Client: The chemical problem here is a site of two characters. The target, a flavin reductase from Chloroflexota, offers greasy or aromatic surface at F105, V80, P117 and A121, but acidic residues D39, E41, D106, E119 and E155 sit among it. A binder has to fill the first without leaving the second unanswered. These are the sequences.

Target: MPLLKNDEETTMSDYELTGTRVEVLRHIPYGIHIITTRDHEGLHAASVSWVMQVSFEPTRLAVALRTPSRILQHVLNSQVFALNLIGREQADMAHAFFRYTHAGFDQDTLNGYRCRPGETACPLFVEAAAWIECQNVCTIQDCGDHTLIIADVVEVGMRPGAFVPLDLWESPWSYGG

Starting binder: GEEEEKKELIKQIKEIIKKAVDENIEDEEIKEKIKKKEFKFLEELKPRALRTILRIHKKATPEQIAKGLEEAAKNN

This is the structural model for those sequences.
């Protein structure tokens, strides 16, 4: 609406520079989730924000993971991962996994949080509000300092009732820019 | 069916685990603890999870498998 009134007077390339690069890019909305996987070295988990759906048929997600990172390596080793969706009230849980976390192959806890094996053998956090299990992981090369992984969604689950997802915008943290 | 597939998958995974443990771990008490725990764990899984675990173990060396399982046993 406001843009329509001033279009004729402002035509320069820098007209739209009303914020910093970082400020603008951080307005892209993301959640905060916990990605988990299992490989021969055990259970692996890390918090992740850059997640999006990229296909309806087949149902596919894309996730950007820092390159290099241990979580990326283990997801590529196993070719499976789960996204543990957590609620607005679970910010402490997200914070607990800002650092890469691991446990032994057959354990049922990660950083003190109970988990169970999903249909893909990925650990699913009992306290999560919802779970998305993925397989057939492929990568897109040359994306910069992150690797974009793309995978098929093969199982989903959700606790009864609605939840409000933990949102990066409403959190005390930032990622991006 | 599904029950027959599960039994076959468990059999194959058990064979891989036995080989890895027997070849790479000397302590008999630790070996028995690992086998007992892992075999019970496998019985709790559905075929898709078992197929994933079988693939994971087939891609790993016996040494890698034993190291991962021994680390888990020491944490209990």
């Amino acid at each position: 609406m406001p843009l329509l009134k001033n279009d004729e007077e402002t035509t320069m390339s820098d007209y739209e520079l009303t914020g910093t690069r970082v400020e603008v890019l951080r307005h892209i909305p993301y959640g905060i989730h916990i990605i988990t996987t299992r490989d021969h070295e055990g259970l692996h988990a890390a918090s992740v924000s850059w997640v999006m759906q990229v296909s309806f048929e087949p149902t596919r997600l894309a996730v950007a993971l820092r390159t290099p990172s241990r979580i990326l390596q283990h997801v590529l080793n196993s070719q499976v991962f789960a996204l543990n969706l957590i609620g607005r009230e679970q910010a402490d849980m997200a914070h607990a996994f800002f650092r890469y976390t691991h446990a032994g192959f057959d354990q049922d806890t990660l950083n003190g949080y109970r988990c169970r094996p999903g249909e893909t053998a990925c650990p699913l956090f009992v306290e999560a509000a919802a779970w998305i299990e993925c397989q057939n992981v492929c990568t897109i090369q040359d994306c910069g300092d992150h690797t974009l992984i793309i995978a098929d969604v093969v199982e989903v689950g959700m606790r009864p009732g609605a939840f409000v997802p933990l949102d990066l915008w409403e959190s005390p943290w930032s990622y991006g820019g | 069916g599904e029950e027959e597939e599960k039994k076959e998958l468990i059999k194959q995974i058990k064979e891989i685990i036995k080989k890895a443990v027997d070849e790479n771990i000397e302590d008999e008490e630790i070996k028995e603890k690992i086998k007992k725990k892992e075999f019970k764990f496998l019985e709790e899984l559905k075929p898709r999870a078992l197929r994933t675990i079988l693939r994971i173990h087939k891609k790993a060396t016996p040494e890698q498998i034993a190291k991962g399982l021994e680390e888990a046993a020491k944490n209990n």

Consultant: The binder is a 76-residue helical miniprotein. Its helix 2 lies near target F105 and D106, helix 3 runs across the middle of the site, and helix 4 reaches the H40 and G104 loops. Everything said here about structure or binding is a computed prediction, not a measurement.

Client: Start with binder F41, on helix 2, which rests against target D106. What does F41->L do?

Consultant: This mutant underperforms in silico, so the starting design remains the best design so far. L41 still touches D106, and neighboring E38 gains contact with target F105. The contacts show no clear loss; leucine's smaller, non-aromatic side chain may simply fill the space less well.

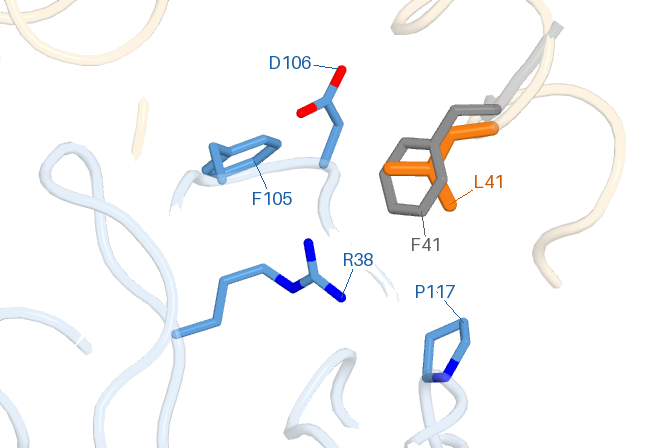
Binder F41->L, with the old side chain gray, the new one orange and target residues R38, F105, D106 and P117 blue. In every panel, a dashed line is a polar contact in that particular model; the description keeps to bonds found in a majority of the models.

Client: Binder E38 is an acid close to the acid D106, and I56 on helix 3 covers target D39 and H40. What about E38->Q with I56->A?

Consultant: The pair is disfavored by the calculation, and the starting design stands. Q38 removes the like charge and still touches D106, but A56 keeps only D39. Nearby, K37 loses both its packing and its salt bridge with D106, while F41 shifts from D106 to P117. Losing that charge pairing plausibly hurts, though the two replacements can't be judged separately.

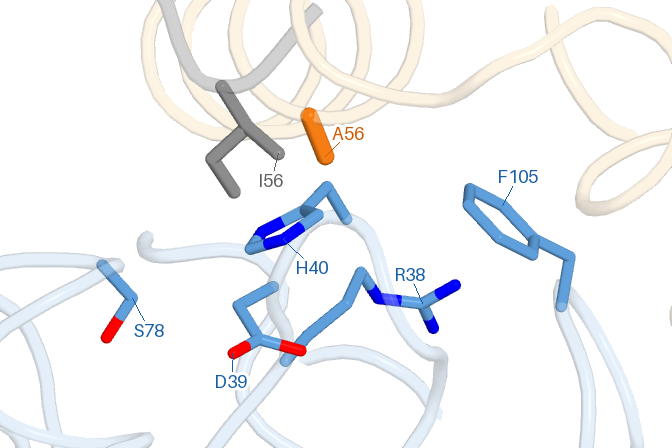
Binder I56->A, one of the mutant's two replacements, beside target residues R38, D39, H40, S78 and F105.

Client: K37 on helix 2 forms a salt bridge with target D106, and Q64 on helix 4 packs against H40. Try K37->R together with Q64->E.

Consultant: That mutant is more likely to bind, by the model, and becomes the best design so far. R37 keeps the positive charge and lies against both F105 and D106, although the salt bridge is not listed in this pose. E64 has only marginal contact with H40. Around them, E38 leaves D106 and hydrogen-bonds to target Q107, K33 reaches F105, and F41 moves from D106 to R38. Less crowding of like charges at D106 may help, but neither replacement is isolated.

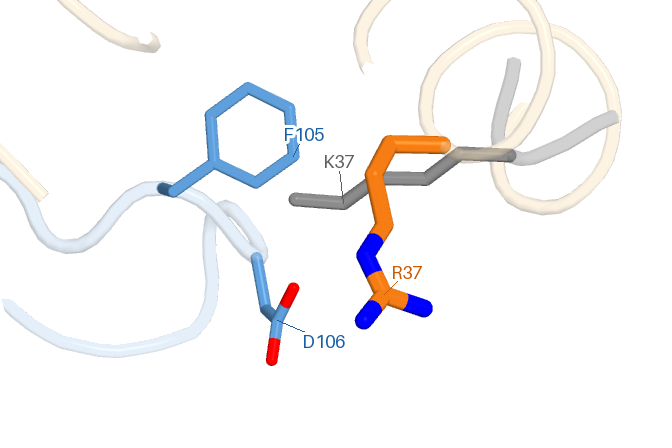
Binder K37->R beside target residues F105 and D106.

Client: With R37 and E64 in place, E38 has its hydrogen bond to Q107, and G68 on helix 4 sits at the edge of H40 and E41. What happens with E38->M and G68->A?

Consultant: The double mutant comes out ahead in the prediction, and both replacements are carried forward. M38 gives up the hydrogen bond to Q107 and packs against F105. A68 makes fuller contact with E41. F41 now also meets F105 and D106, and I53 gains F105, while K33 and R37 let go of that ring. A greasy side chain beside an aromatic one is a reasonable explanation, but A68 arrives at the same time and may share the credit.

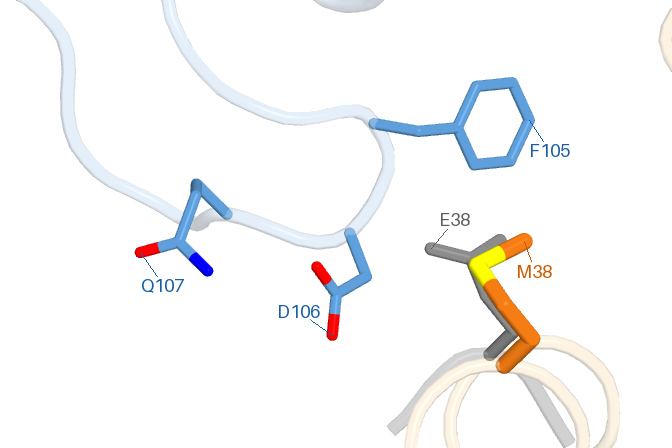
Binder E38->M beside target residues F105, D106 and Q107.

Client: I56 now touches D39, H40 and S78, while N76, at the binder's far end, is only near Q107. How does I56->L with N76->K fare?

Consultant: It comes out behind in the prediction, so the best design so far is unchanged. L56 retains D39 and S78 but not H40, and H57 also loses H40. K76 is as marginal as N76 was. Leucine is as greasy as isoleucine but differently shaped; the contacts don't settle whether that matters or which replacement is responsible.

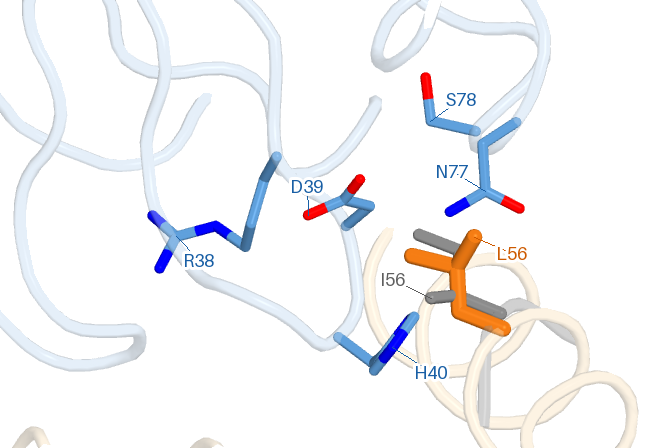
Binder I56->L beside target residues R38, D39, H40, N77 and S78.

Client: I53, mid-helix 3, packs against F105 and A121. A60, in the loop after that helix, packs against H40. What do I53->L and A60->G do?

Consultant: Together they are strongly disfavored by the calculation, and neither is kept. L53 holds the same two target residues, but G60 has no steady contact, and K59 loses its hydrogen bond to the backbone of N77. Glycine has no side chain to offer H40, which may contribute; the pair leaves each one's share unknown.

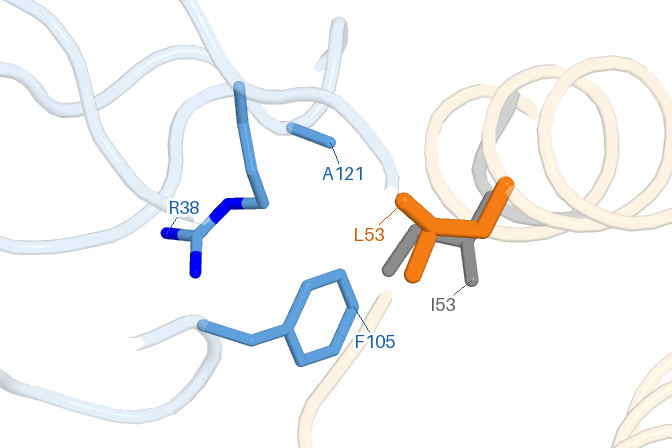
Binder I53->L beside target residues R38, F105 and A121.

Client: R37 is now listed with a salt bridge to D106, and I56 is still on D39, H40 and S78. Can both turn polar and uncharged, as R37->N and I56->T?

Consultant: By the model, this mutant is far less likely to bind, and the best design so far stays. The prediction doesn't settle on a placement for it, so there are no new contacts to compare. N37 cannot supply the positive charge that pairs with D106, and T56 is less greasy than isoleucine. Either could matter.

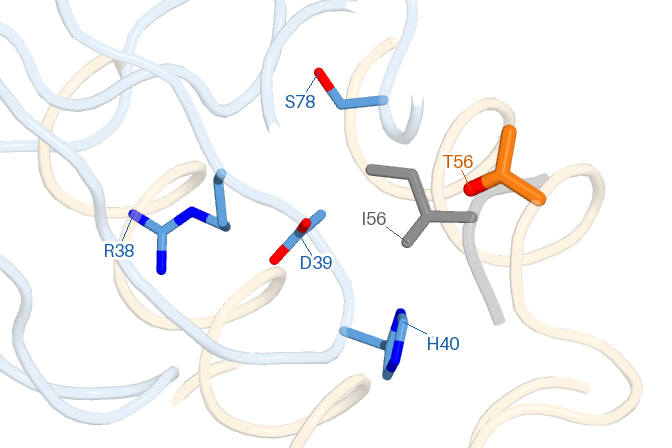
Binder I56->T, laid onto the earlier design's pose, beside target residues R38, D39, H40 and S78.

Client: On helix 3, R48 packs on E119 and forms a salt bridge with E155. Next to it, A49 packs on A121 and shares a backbone-to-backbone hydrogen bond with E119. What about R48->K with A49->F?

Consultant: It underperforms in silico by a wide margin, so R48 and A49 remain. Again the model finds no placement it trusts. Lysine preserves the positive charge, whereas phenylalanine is far bulkier than alanine at a spot where the two backbones meet. Size is therefore the likelier trouble, though the replacements are not tested apart.

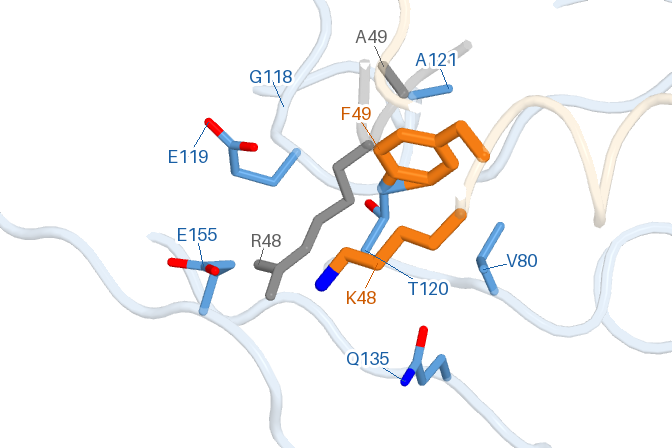
Binder R48->K and A49->F beside target residues V80, G118, E119, T120, A121, Q135 and E155.

Client: H57 on helix 3 touches H40 and F105, and A72 on helix 4 grazes G104. Suppose they become H57->F and A72->L?

Consultant: The calculation sees essentially no difference, and the pair is not adopted. F57 keeps both of H57's contacts, which suits one aromatic ring standing in for another. L72 adds packing on G104 and D106, yet that brings no visible gain.

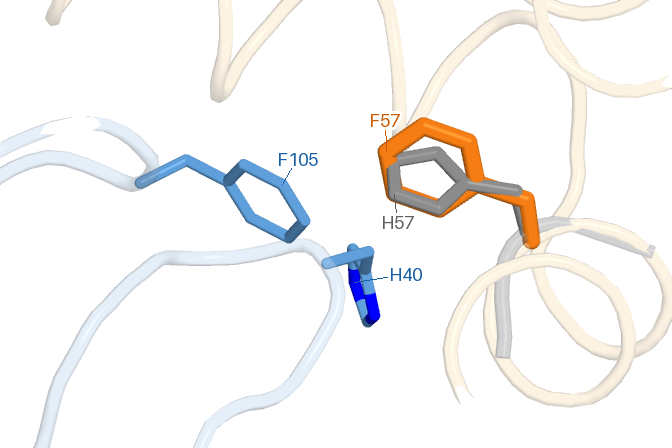
Binder H57->F beside target residues H40 and F105.

Client: T52, on helix 3, packs on V80, T120 and A121. Does the more polar T52->N change anything?

Consultant: It comes out level in the prediction, and T52 is retained. N52 gives up the packing but hydrogen-bonds to the backbone of T120. M38 also gains D106, and R48 gains T120. One kind of contact appears to pay for the other.

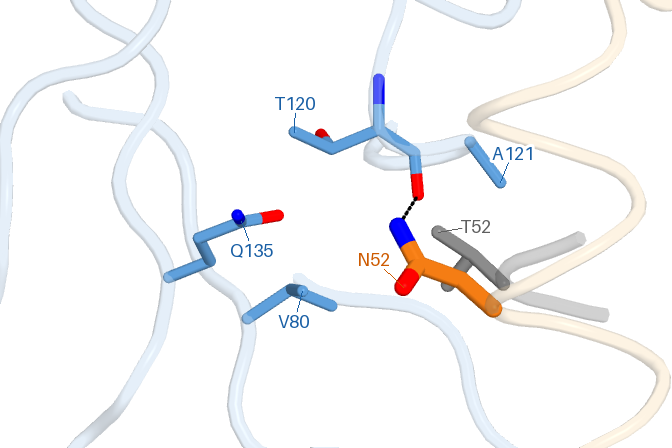
Binder T52->N beside target residues V80, T120, A121 and Q135.

Client: L69 on helix 4 is at the margin of F105. What does L69->H do?

Consultant: This replacement is disfavored by the calculation, and L69 stays. Yet H69 packs on F105 more fully than leucine does, and A72 gains G104; only H57's contact with H40 is lost. The contacts don't explain the result.

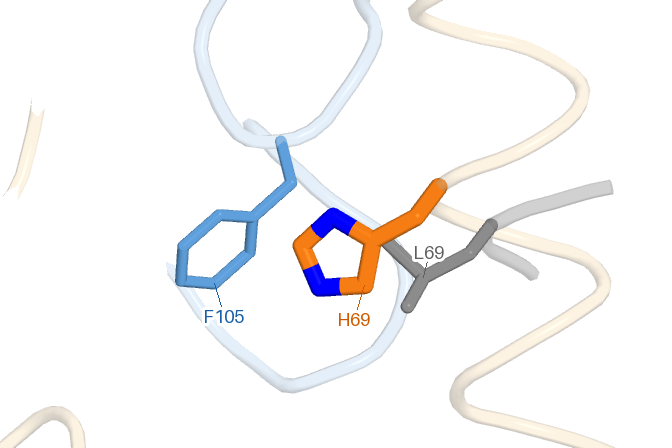
Binder L69->H beside target residue F105.

Client: Return to I56, this time alone, with the slightly smaller I56->V.

Consultant: The model rates the two about equally, so I56 is kept. V56 holds D39 but drops H40 and S78. Valine is still greasy and branched like isoleucine, which may be why the missing contacts cost little.

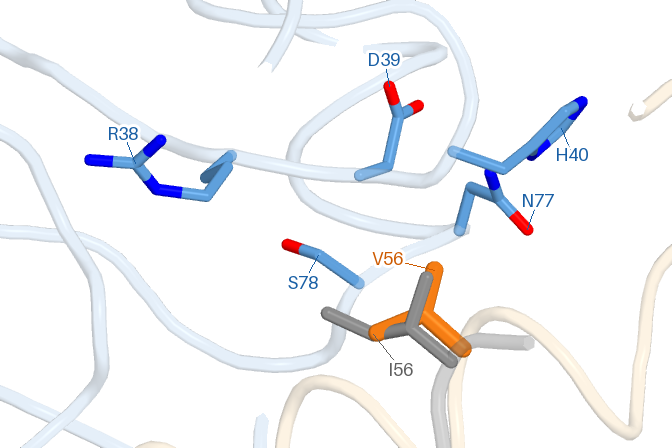
Binder I56->V beside target residues R38, D39, H40, N77 and S78.

Client: A72 still grazes G104, with the acid D106 not far away. What about A72->D?

Consultant: The mutant outperforms in silico and becomes the best design so far. D72 packs on G104 but also puts a like charge close to D106, and H57 loses H40. The nearby acid would be expected to count against it, so the contacts leave the gain largely unexplained.

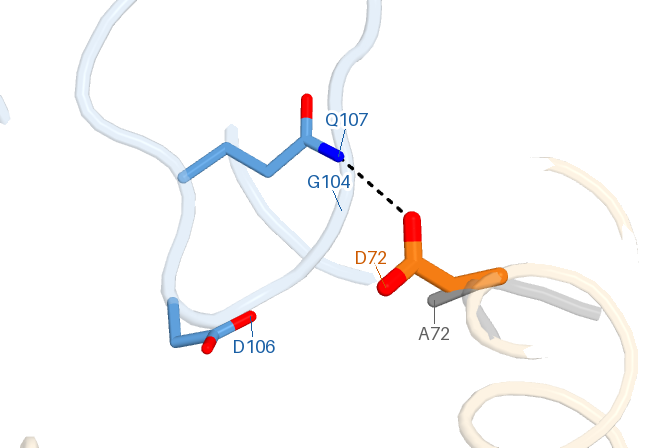
Binder A72->D beside target residues G104, D106 and Q107.

Client: With D72 kept, consider a polar ring on helix 3: I56->H.

Consultant: It falls far behind in the prediction, and I56 remains. H56 hydrogen-bonds to the backbone of R38 and keeps D39 and S78, but loses H40. H57 and I65 pick up H40, while T52 lets go of A121. The new hydrogen bond doesn't rescue it, perhaps because a polar side chain replaces a greasy one.

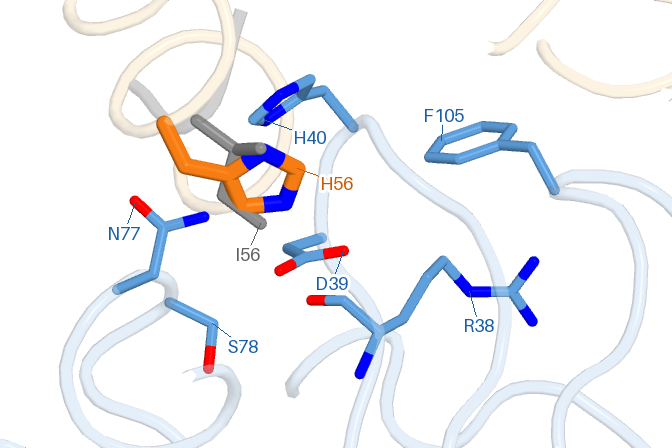
Binder I56->H beside target residues R38, D39, H40, N77, S78 and F105.

Client: F41 now packs on R38, F105 and D106. What does F41->H do there?

Consultant: By the model it is less likely to bind, and F41 stays. H41 gains a hydrogen bond to R38 and still packs on F105 and D106. It is aromatic, but smaller and more polar than phenylalanine, which may be the cost.

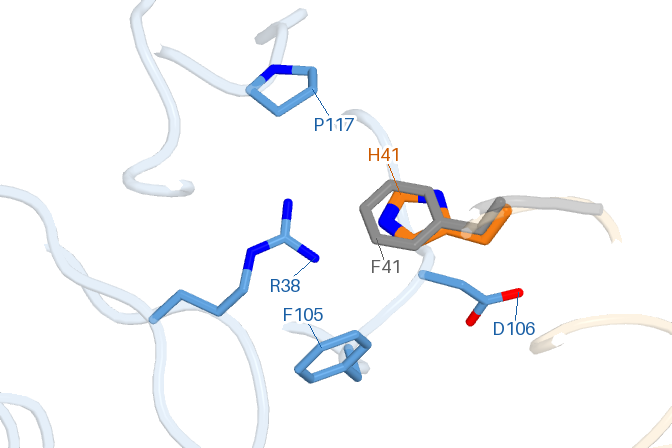
Binder F41->H beside target residues R38, F105, D106 and P117.

Client: Which design leads overall, and how far has it come?

Consultant: The overall best is the A72->D mutant, which carries R37, M38, E64, A68 and D72. It comes out far ahead of the starting design in the prediction, with a confidently modelled interface.

Final binder: GEEEEKKELIKQIKEIIKKAVDENIEDEEIKEKIKKRMFKFLEELKPRALRTILRIHKKATPEEIAKALEEDAKNN

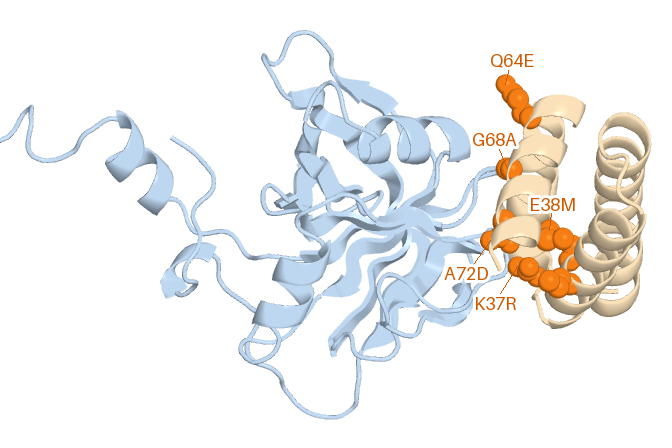
The whole final complex, with the target pale blue, the binder pale orange and the side chains that differ from the start shown as orange spheres.

Client: So what does this target want from a binder?

Consultant: The predictions favor a greasy center with positive charge placed against the target's acids. At 41, keep phenylalanine: leucine and histidine both fall behind. At 56, favor a branched, greasy side chain. Valine matches isoleucine and histidine does far worse, while alanine, leucine and threonine also lose ground, but only in pairs. At 38, methionine against F105 looks promising, though its gain is shared with A68.

For charge, the predictions favor R37 facing D106 and R48 facing E119 and E155, with K46 also pairing with E119. The evidence for 37 and 48 comes from paired replacements, so it is suggestive only. Keep 49 small for the same tentative reason, and keep A60 near H40.

Some positions are more forgiving: asparagine serves as well as threonine at 52, and phenylalanine at 57 does no evident harm. On helix 4, leucine is favored over histidine at 69 and aspartate over alanine at 72, but the contacts explain neither. What to avoid, on these predictions, is polarity at 56, a smaller or more polar side chain at 41, and trusting one new hydrogen bond to make up for lost greasy surface.